# Editing a minibinder against a phage head-tail connector protein

The target is a phage gp6-like head-tail connector protein from unclassified Acidithiobacillales. Its binding site is largely helical, mixing hydrophobic, polar and charged side chains.

Target sequence: MAVTGTPVSIASAPVSLDEAKKHLRVTQTDEDTLIETLILVATAHAEQRQGRTYMQTQKVLQLDEFPTVIEPPGPPLLSVQSIQYIDIDGQTQTVDAADYQVDTYNAPGRIKPAYEKSWPATRSVLNAVTVNYTAGYGEASAVPVECKQAILLLVGHLFEHRESVSELKLQEVPQAVAALLGPKKVYTL

The binder has 65 residues and two helices.

Starting sequence: DDDDRRRSRRRIIRFLLNKILNYLQAMEDVEARGGGDDDDDDFRLDFLWRKIRYYVRLLADARAQ

Predicted starting complex, target first:
């Protein structure tokens, strides 16, 4: 199983540069590139910790075979663009959208064959199944406030430690981040 | 070639981000153990913060190009 996606850009981040600067109480612009980088890092960290995707992102899931239920990583699942597979003859085919059903309500999302349908046979090769899907909450305004707050706390923590060892207790900010992200964490054991 | 440079830059950015995320995860692992000597935990966390600062600076430089 392999999942790929693009890095979060500042133009599509859950927290804007201005929001971060307000939280940090920074008015000058000479550290803007650093702060933008911290937003990227904090967002990726929160997403990884929670097992979720925040900003709407195109993703590709590759599987060696069709499982009974496909659960694309990084909920919420917004939509499925296509499901492709390598058939017994080695040819790439696309599953008709009418032949599967998609659950975007639950996290993780689920994809199953439609009523009275079954997944096609595939050649026994690596990456025989490719799912192109969109994940995330949507635009920045749709990202839950607790996720945005966790990002801001981590940005603040990273910013305060950018040049020196802090005398603050190192565990308080990570525990606050964990508390904000825990209720909707998606476990993938 | 400009396409090759963009692919190389994206690969470098992804590499640096993954390093930072791994060090952040290591920090959480230290905190989850929770019961070590406070001085040992402080030294480990200081080492991890130094690594995070180093790779964040490299990532910021890579993104500015």
């Amino acid at each position: 199983m392999a999942v790929t996606g693009t890095p979060v850009s500042i133009a599509s981040a859950p927290v804007s540069l201005d929001e971060a600067k307000k939280h940090l109480r920074v008015t000058q612009t000479d550290e803007d590139t650093l702060i933008e980088t911290l937003i990227l890092v904090a967002t990726a960290h929160a997403e990884q910790r929670q097992g979720r995707t925040y900003m709407q992102t195109q993703k590709v899931l590759q599987l060696d075979e069709f499982p009974t239920v496909i659960e694309p990583p990084g909920p919420p699942l917004l939509s499925v663009q296509s499901i492709q597979y390598i058939d017994i003859d080695g040819q790439t085919q696309t599953v008709d959208a009418a032949d599967y059903q998609v659950d975007t309500y639950n996290a993780p999302g689920r994809i199953k064959p439609a009523y009275e349908k079954s997944w096609p046979a595939t050649r026994s090769v690596l990456n025989a199944v490719t799912v192109n899907y969109t994940a995330g909450y949507g635009e920045a305004s749709a990202v839950p406030v607790e996720c945005k707050q966790a990002i801001l706390l981590l940005v603040g923590h990273l910013f305060e430690h950018r040049e020196s060892v802090s005398e603050l207790k190192l565990q308080e900010v990570p525990q606050a981040v964990a508390a904000l992200l825990g209720p909707k964490k998606v476990y993938t054991l | 070639d400009d396409d090759d440079r963009r692919r190389s830059r994206r690969r470098i950015i992804r590499f640096l981000l993954n390093k930072i995320l791994n060090y952040l995860q290591a920090m959480e692992d230290v905190e989850a153990r929770g019961g070590g000597d406070d001085d040992d935990d402080d030294f480990r966390l200081d080492f991890l913060w130094r690594k995070i600062r180093y790779y964040v600076r490299l990532l910021a430089d890579a993104r500015a190009q």

Binder helix 1 lies against target Val41, Ala44, His45 and Arg49 and reaches Pro174. Helix 2 meets target Thr37 and the region from His157 to Leu170. All structures and outcomes here come from computation, and none has been measured in an experiment.

## Variant 1: p.Ile20Thr + p.Leu21Trp + p.Arg63Glu

Compared with the starting design, these edits produce far looser predicted binding. Originally, binder Ile20 rests on target Val41, binder Leu21 on target Ala44 and His45, and binder Arg63 hydrogen-bonds to target Thr37. The variant cannot be placed reliably, so added polarity, added bulk and charge reversal all remain suspects. The start stays the current lead.

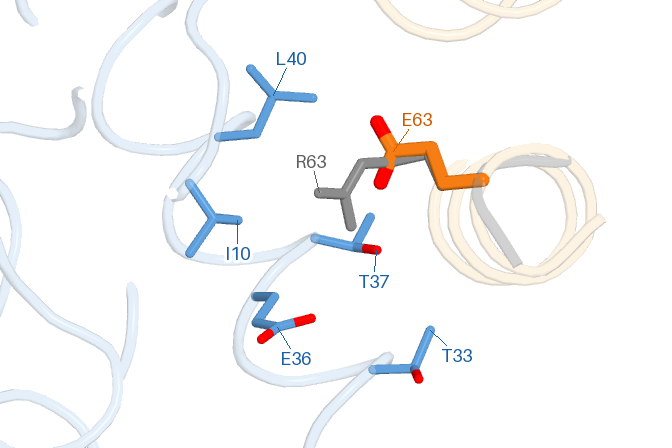
The p.Arg63Glu edit overlaid on the earlier pose near target Thr33, Glu36 and Thr37, with the old side chain gray, the new one orange and target residues blue. Only one of the repeated predictions is pictured each time, with dashes for its possible hydrogen bonds; some don't hold up in repeat predictions, and the text doesn't count them.

## Variant 2: p.Ile20Met + p.Glu31Phe + p.Ala64Asn

For the binder carrying these edits, predicted association is strongly disfavored relative to the current lead. The edits alter the side chains facing target Val41, the Gln171 and Pro174 pair and, marginally, Thr33. No dependable binding arrangement emerges to explain the loss.

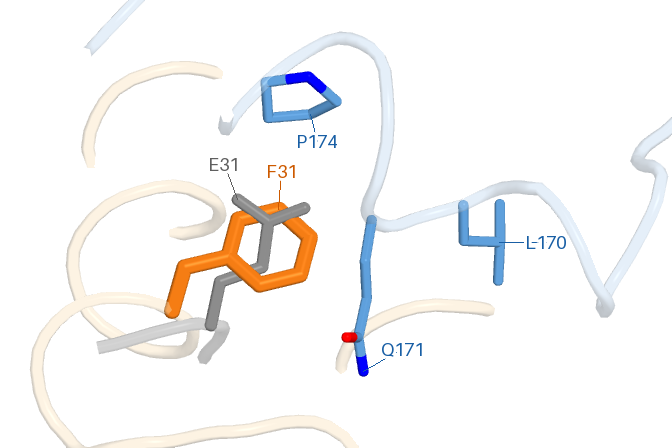
The p.Glu31Phe edit beside target Leu170, Gln171 and Pro174.

## Variant 3: p.Gln25Gly + p.Arg53Gln

With this pair, computed binding comes out stronger than for the current lead. Binder Arg53 lies against target His161, Arg162 and Glu163; its replacement keeps the Arg162 contact and hydrogen-bonds to the backbone of target Leu158. A neutral amide plausibly suits this spot better than one arginine beside another. Binder position 25 only grazes target His45 either way, though its contribution cannot be separated. Both edits carry forward.

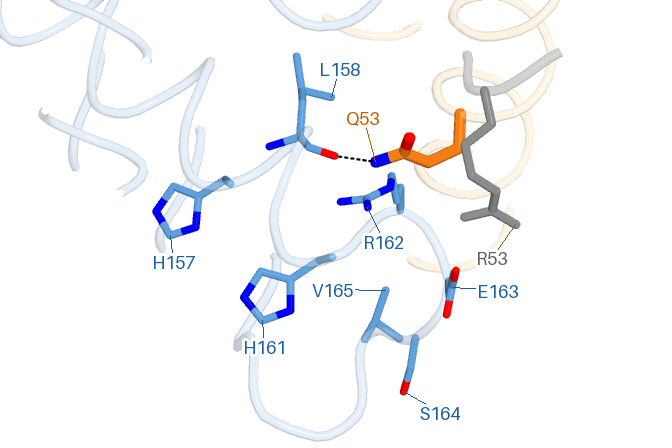
The p.Arg53Gln edit among target Leu158, His161, Arg162 and Glu163.

## Variant 4: p.Glu28Leu + p.Ala60Met

My read on these edits: probably no real difference in predicted affinity. Binder position 28 trades a hydrogen bond to target His45 and a salt bridge to Arg49 for packing against target His45 and Leu154. Binder Met60 keeps target Leu34 and Thr37 and adds Thr33. New packing may offset the lost polar bonds. Neither edit is kept.

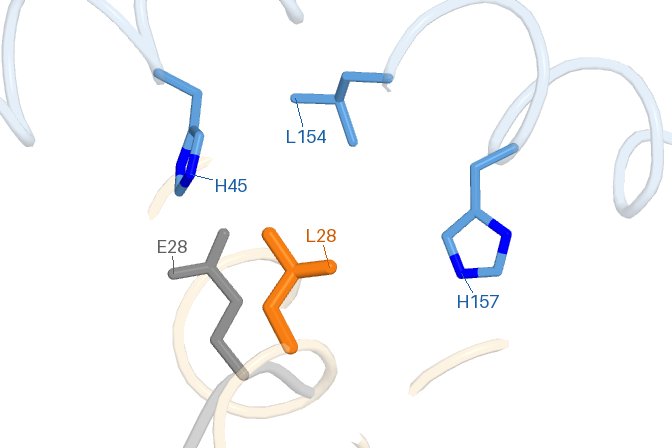
The p.Glu28Leu edit near target His45, Leu154 and His157, with the old binder overlaid on the new pose.

## Variant 5: p.Arg10Gln + p.Glu28Asp + p.Arg57Lys

These edits may leave the binder about as potent as the current lead in modelled binding. Binder Asp28, though shorter than glutamate, preserves the bonds to target His45 and Arg49. Binder positions 10 and 57 make no lasting target contact before or after. The lead is unchanged.

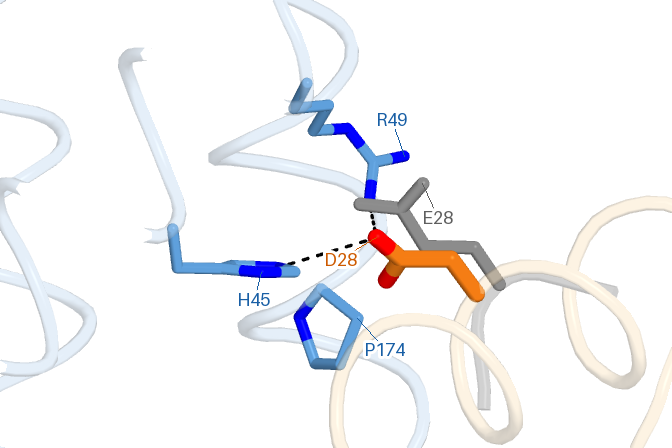
The p.Glu28Asp edit beside target His45, Arg49 and Pro174.

## Variant 6: p.Glu28Lys + p.Asp41Glu

Compared with the current lead, this pair produces much looser predicted binding. Binder Lys28 still touches target Arg49, but loses the salt bridge and the His45 hydrogen bond, and sits near target Lys185. Repulsion between positive charges is a likely cause. Binder Glu41 gains a hydrogen bond to target Gln171 without rescuing the variant, which is dropped.

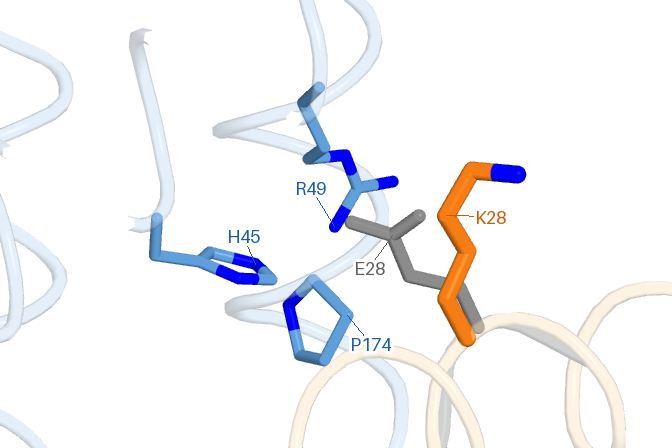
The p.Glu28Lys edit beside target His45, Arg49 and Pro174.

## Variant 7: p.Gln53Glu + p.Leu59Gln

For the binder carrying this pair, modelled association is heavily disfavored, and the current lead stands. The variant has no trustworthy pose, so any explanation rests on the old contacts. Charged glutamate cannot donate the hydrogen bond that binder Gln53 probably gives to the backbone of target Leu158, while binder position 59 loses the hydrophobic side chain covering target Thr37.

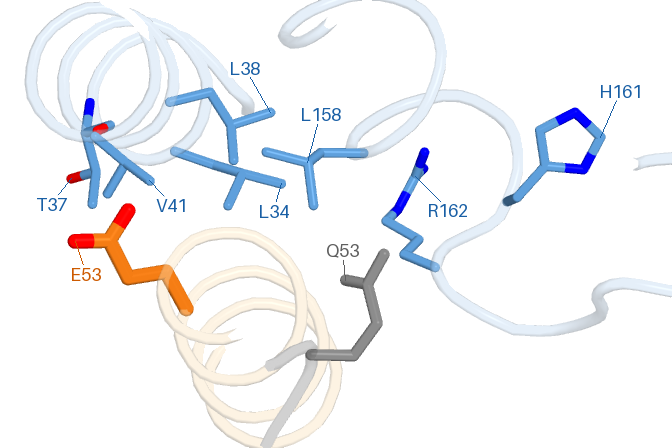
The p.Gln53Glu edit overlaid on the earlier pose near target Leu158, His161 and Arg162.

## Variant 8: p.Glu31Tyr + p.Asp42Glu

With these edits, predicted binding comes out about equal to the current lead. Binder position 31 exchanges a hydrogen bond to target Gln175 for one to the Leu170 backbone, and lies against target Gln171 and Pro174. This looks like an even trade. Binder position 42 loses only a glancing contact, and neither edit is retained.

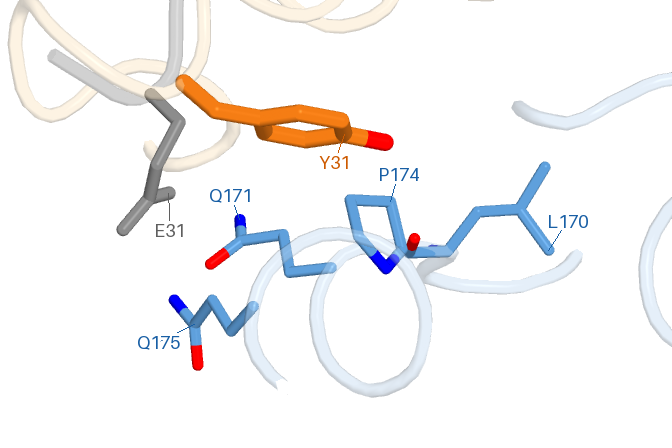
The p.Glu31Tyr edit among target Leu170, Gln171, Pro174 and Gln175.

## Variant 9: p.Leu17Tyr + p.Glu31Leu

My read on this pair: probably a large loss in predicted affinity. Binder Tyr17 keeps target Val41 and Ala44 and hydrogen-bonds to the backbone of target Leu40. Binder Leu31 touches target Gln171 and Pro174 but gives up the Gln175 hydrogen bond. Some packing elsewhere disappears, yet similar losses are tolerated in variant 8, so the contacts do not explain the drop. The current lead stays.

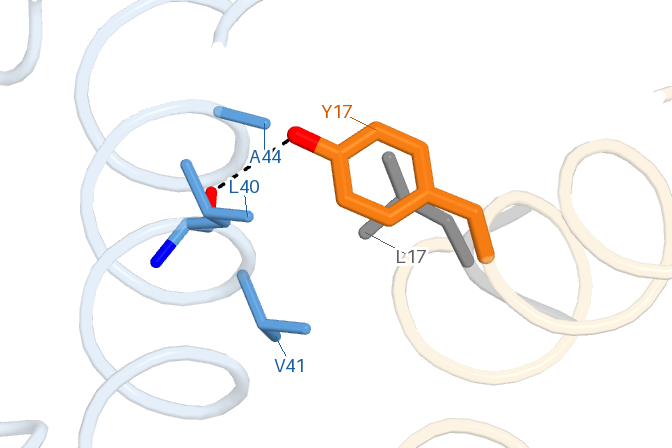
The p.Leu17Tyr edit beside target Leu40, Val41 and Ala44.

## Variant 10: p.Glu28Asp + p.Glu31Val + p.Val56Ile

These edits may render the binder more potent than the current lead in predicted binding. Binder Asp28 retains the salt bridge to target Arg49, though not the His45 hydrogen bond. Binder Val31 replaces a hydrogen bond with packing across target Gln171, Pro174 and Gln175. Binder Ile56, one carbon larger than valine, keeps target Leu38 and also reaches Leu158. Better hydrophobic fit is a reasonable inference, although no edit is isolated. All three carry forward.

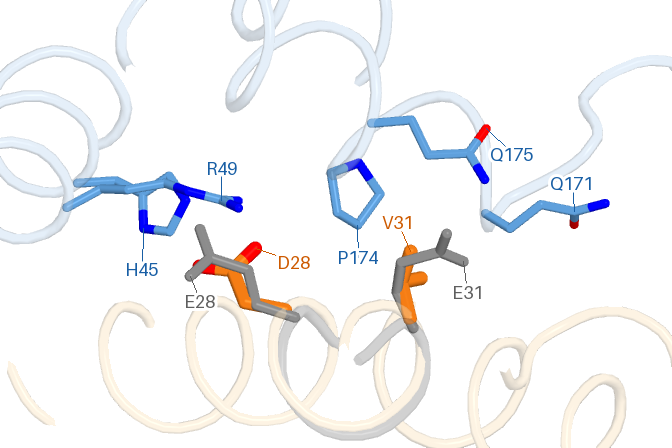
The p.Glu28Asp + p.Glu31Val edits near target His45, Arg49, Gln171, Pro174 and Gln175.

## Variant 11: p.Ile20Val + p.Val31Ile

Compared with the current lead, these swaps produce roughly equivalent computed binding. Binder position 20 still meets target Val41, and binder position 31 still meets target Gln171, Pro174 and Gln175. Both sites seem to accept either branched side chain. The lead is unchanged.

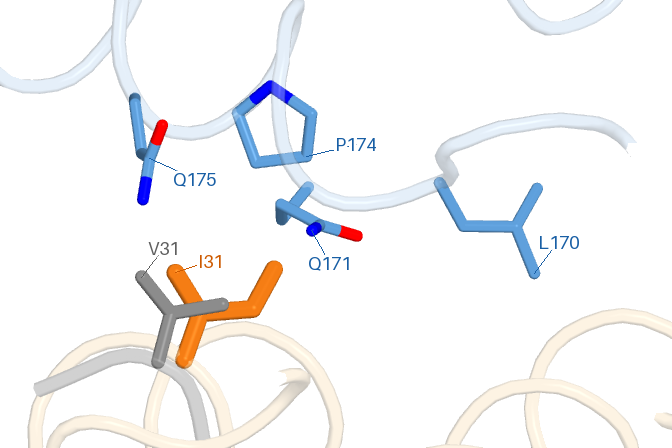
The p.Val31Ile edit among target Leu170, Gln171, Pro174 and Gln175.

## Variant 12: p.Leu21Val + p.Val31Phe + p.Leu45Phe

For the binder carrying these edits, predicted association is disfavored relative to the current lead. Binder Val21 keeps target Ala44, His45 and Gln48. However, binder Phe31 loses target Pro174, and binder Phe45 only brushes target Leu170 and Gln171, where leucine sits closely. The rigid rings may fit these surfaces less well. The edits are set aside.

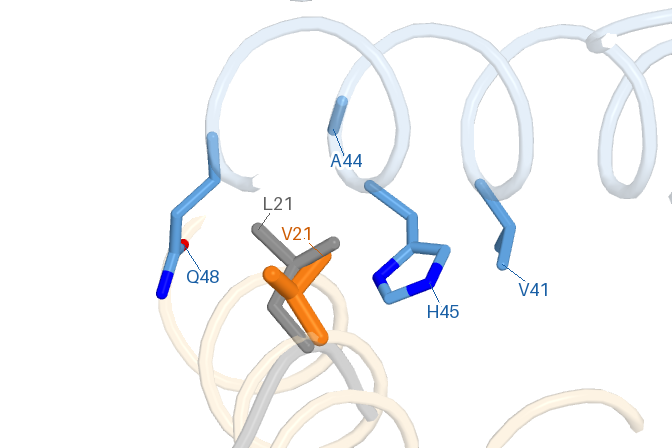
The p.Leu21Val edit beside target Val41, Ala44, His45 and Gln48.

## Variant 13: p.Asp3Glu + p.Trp49Tyr

With this pair, modelled binding comes out level with the current lead. Like tryptophan, binder Tyr49 nestles among target His157, Leu158, Val165 and Leu170 and hydrogen-bonds to the His161 backbone. It loses target Val173 but adds a bond to the His157 backbone, which may compensate. Binder position 3 has no steady contact either way. Neither edit is kept.

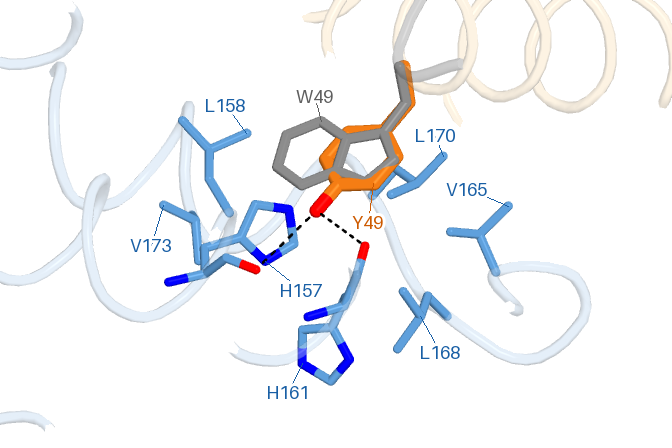
The p.Trp49Tyr edit among target His157, Leu158, His161, Val165, Leu170 and Val173.

## Variant 14: p.Asp28Glu + p.Val31Asp + p.Leu59Glu

My read on this trio: probably a steep loss in predicted affinity. No reliable pose results. Earlier leads carry Glu28, so suspicion falls on the other two acids. They replace binder side chains lying against target Pro174 and Thr37, where burying a charge could be costly. The current lead stands.

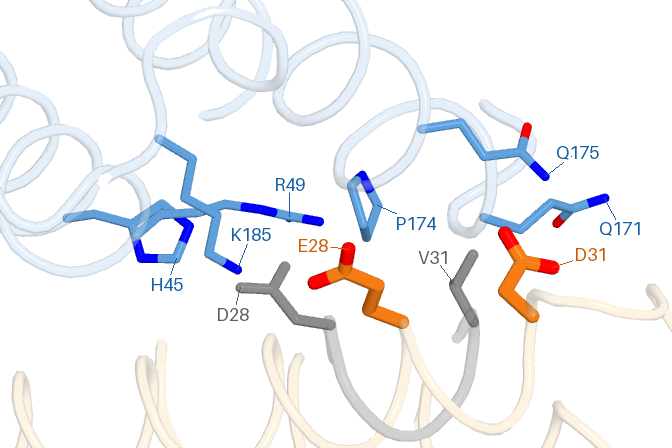
The p.Asp28Glu + p.Val31Asp edits overlaid on the earlier pose near target His45, Arg49, Pro174 and Gln175.

## Variant 15: p.Leu21Phe + p.Met27Ile

This pair may render the binder far less potent than the current lead in computed binding. Binder Phe21 keeps target Ala44 and His45 but loses Gln48, while binder Ile27 keeps target Pro174 but loses Leu170. Binder Trp49 also moves its hydrogen bond from the backbone of target His161 to that of Leu170, suggesting that the new shapes shift the wider interface. Both edits are dropped.

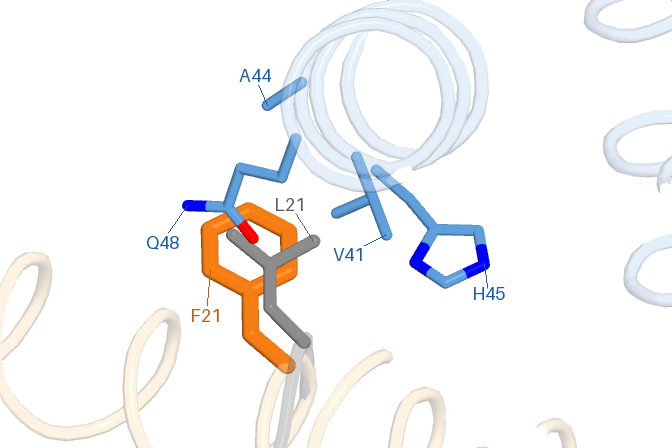
The p.Leu21Phe edit beside target Val41, Ala44, His45 and Gln48.

## The final design

Variant 10 is the overall best, with far stronger predicted binding than the start. It carries p.Gln25Gly + p.Glu28Asp + p.Glu31Val + p.Arg53Gln + p.Val56Ile.

Final sequence: DDDDRRRSRRRIIRFLLNKILNYLGAMDDVVARGGGDDDDDDFRLDFLWRKIQYYIRLLADARAQ

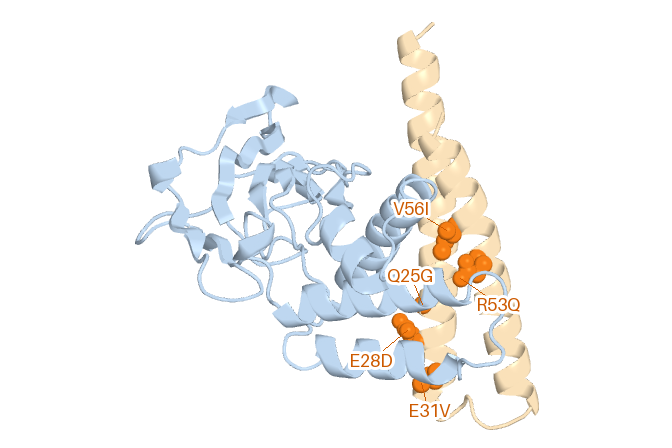
The final complex, with the target pale blue, the binder pale orange and side chains that differ from the start as orange spheres.

## What this target wants

Because every variant combines edits, preferences at single positions are inferences. On binder helix 1, the predictions favor aliphatic side chains at 17, 20 and 21 against target Val41, Ala44 and His45, with binder Leu24 and Met27 extending the packing. They favor an acid at binder 28 facing target Arg49, though leucine appears tolerable, and valine or isoleucine at binder 31 against target Pro174.

On helix 2, they favor an aromatic hydrogen-bond donor at binder 49, a neutral amide at 53 and isoleucine at 56, all around target Leu158. Binder Leu59, Ala60 and Arg63 cover target Thr37.

The predictions argue against a positive charge at binder 28, aromatic rings at 17, 21 or 45, an acid at 53, and polar replacements for Leu59.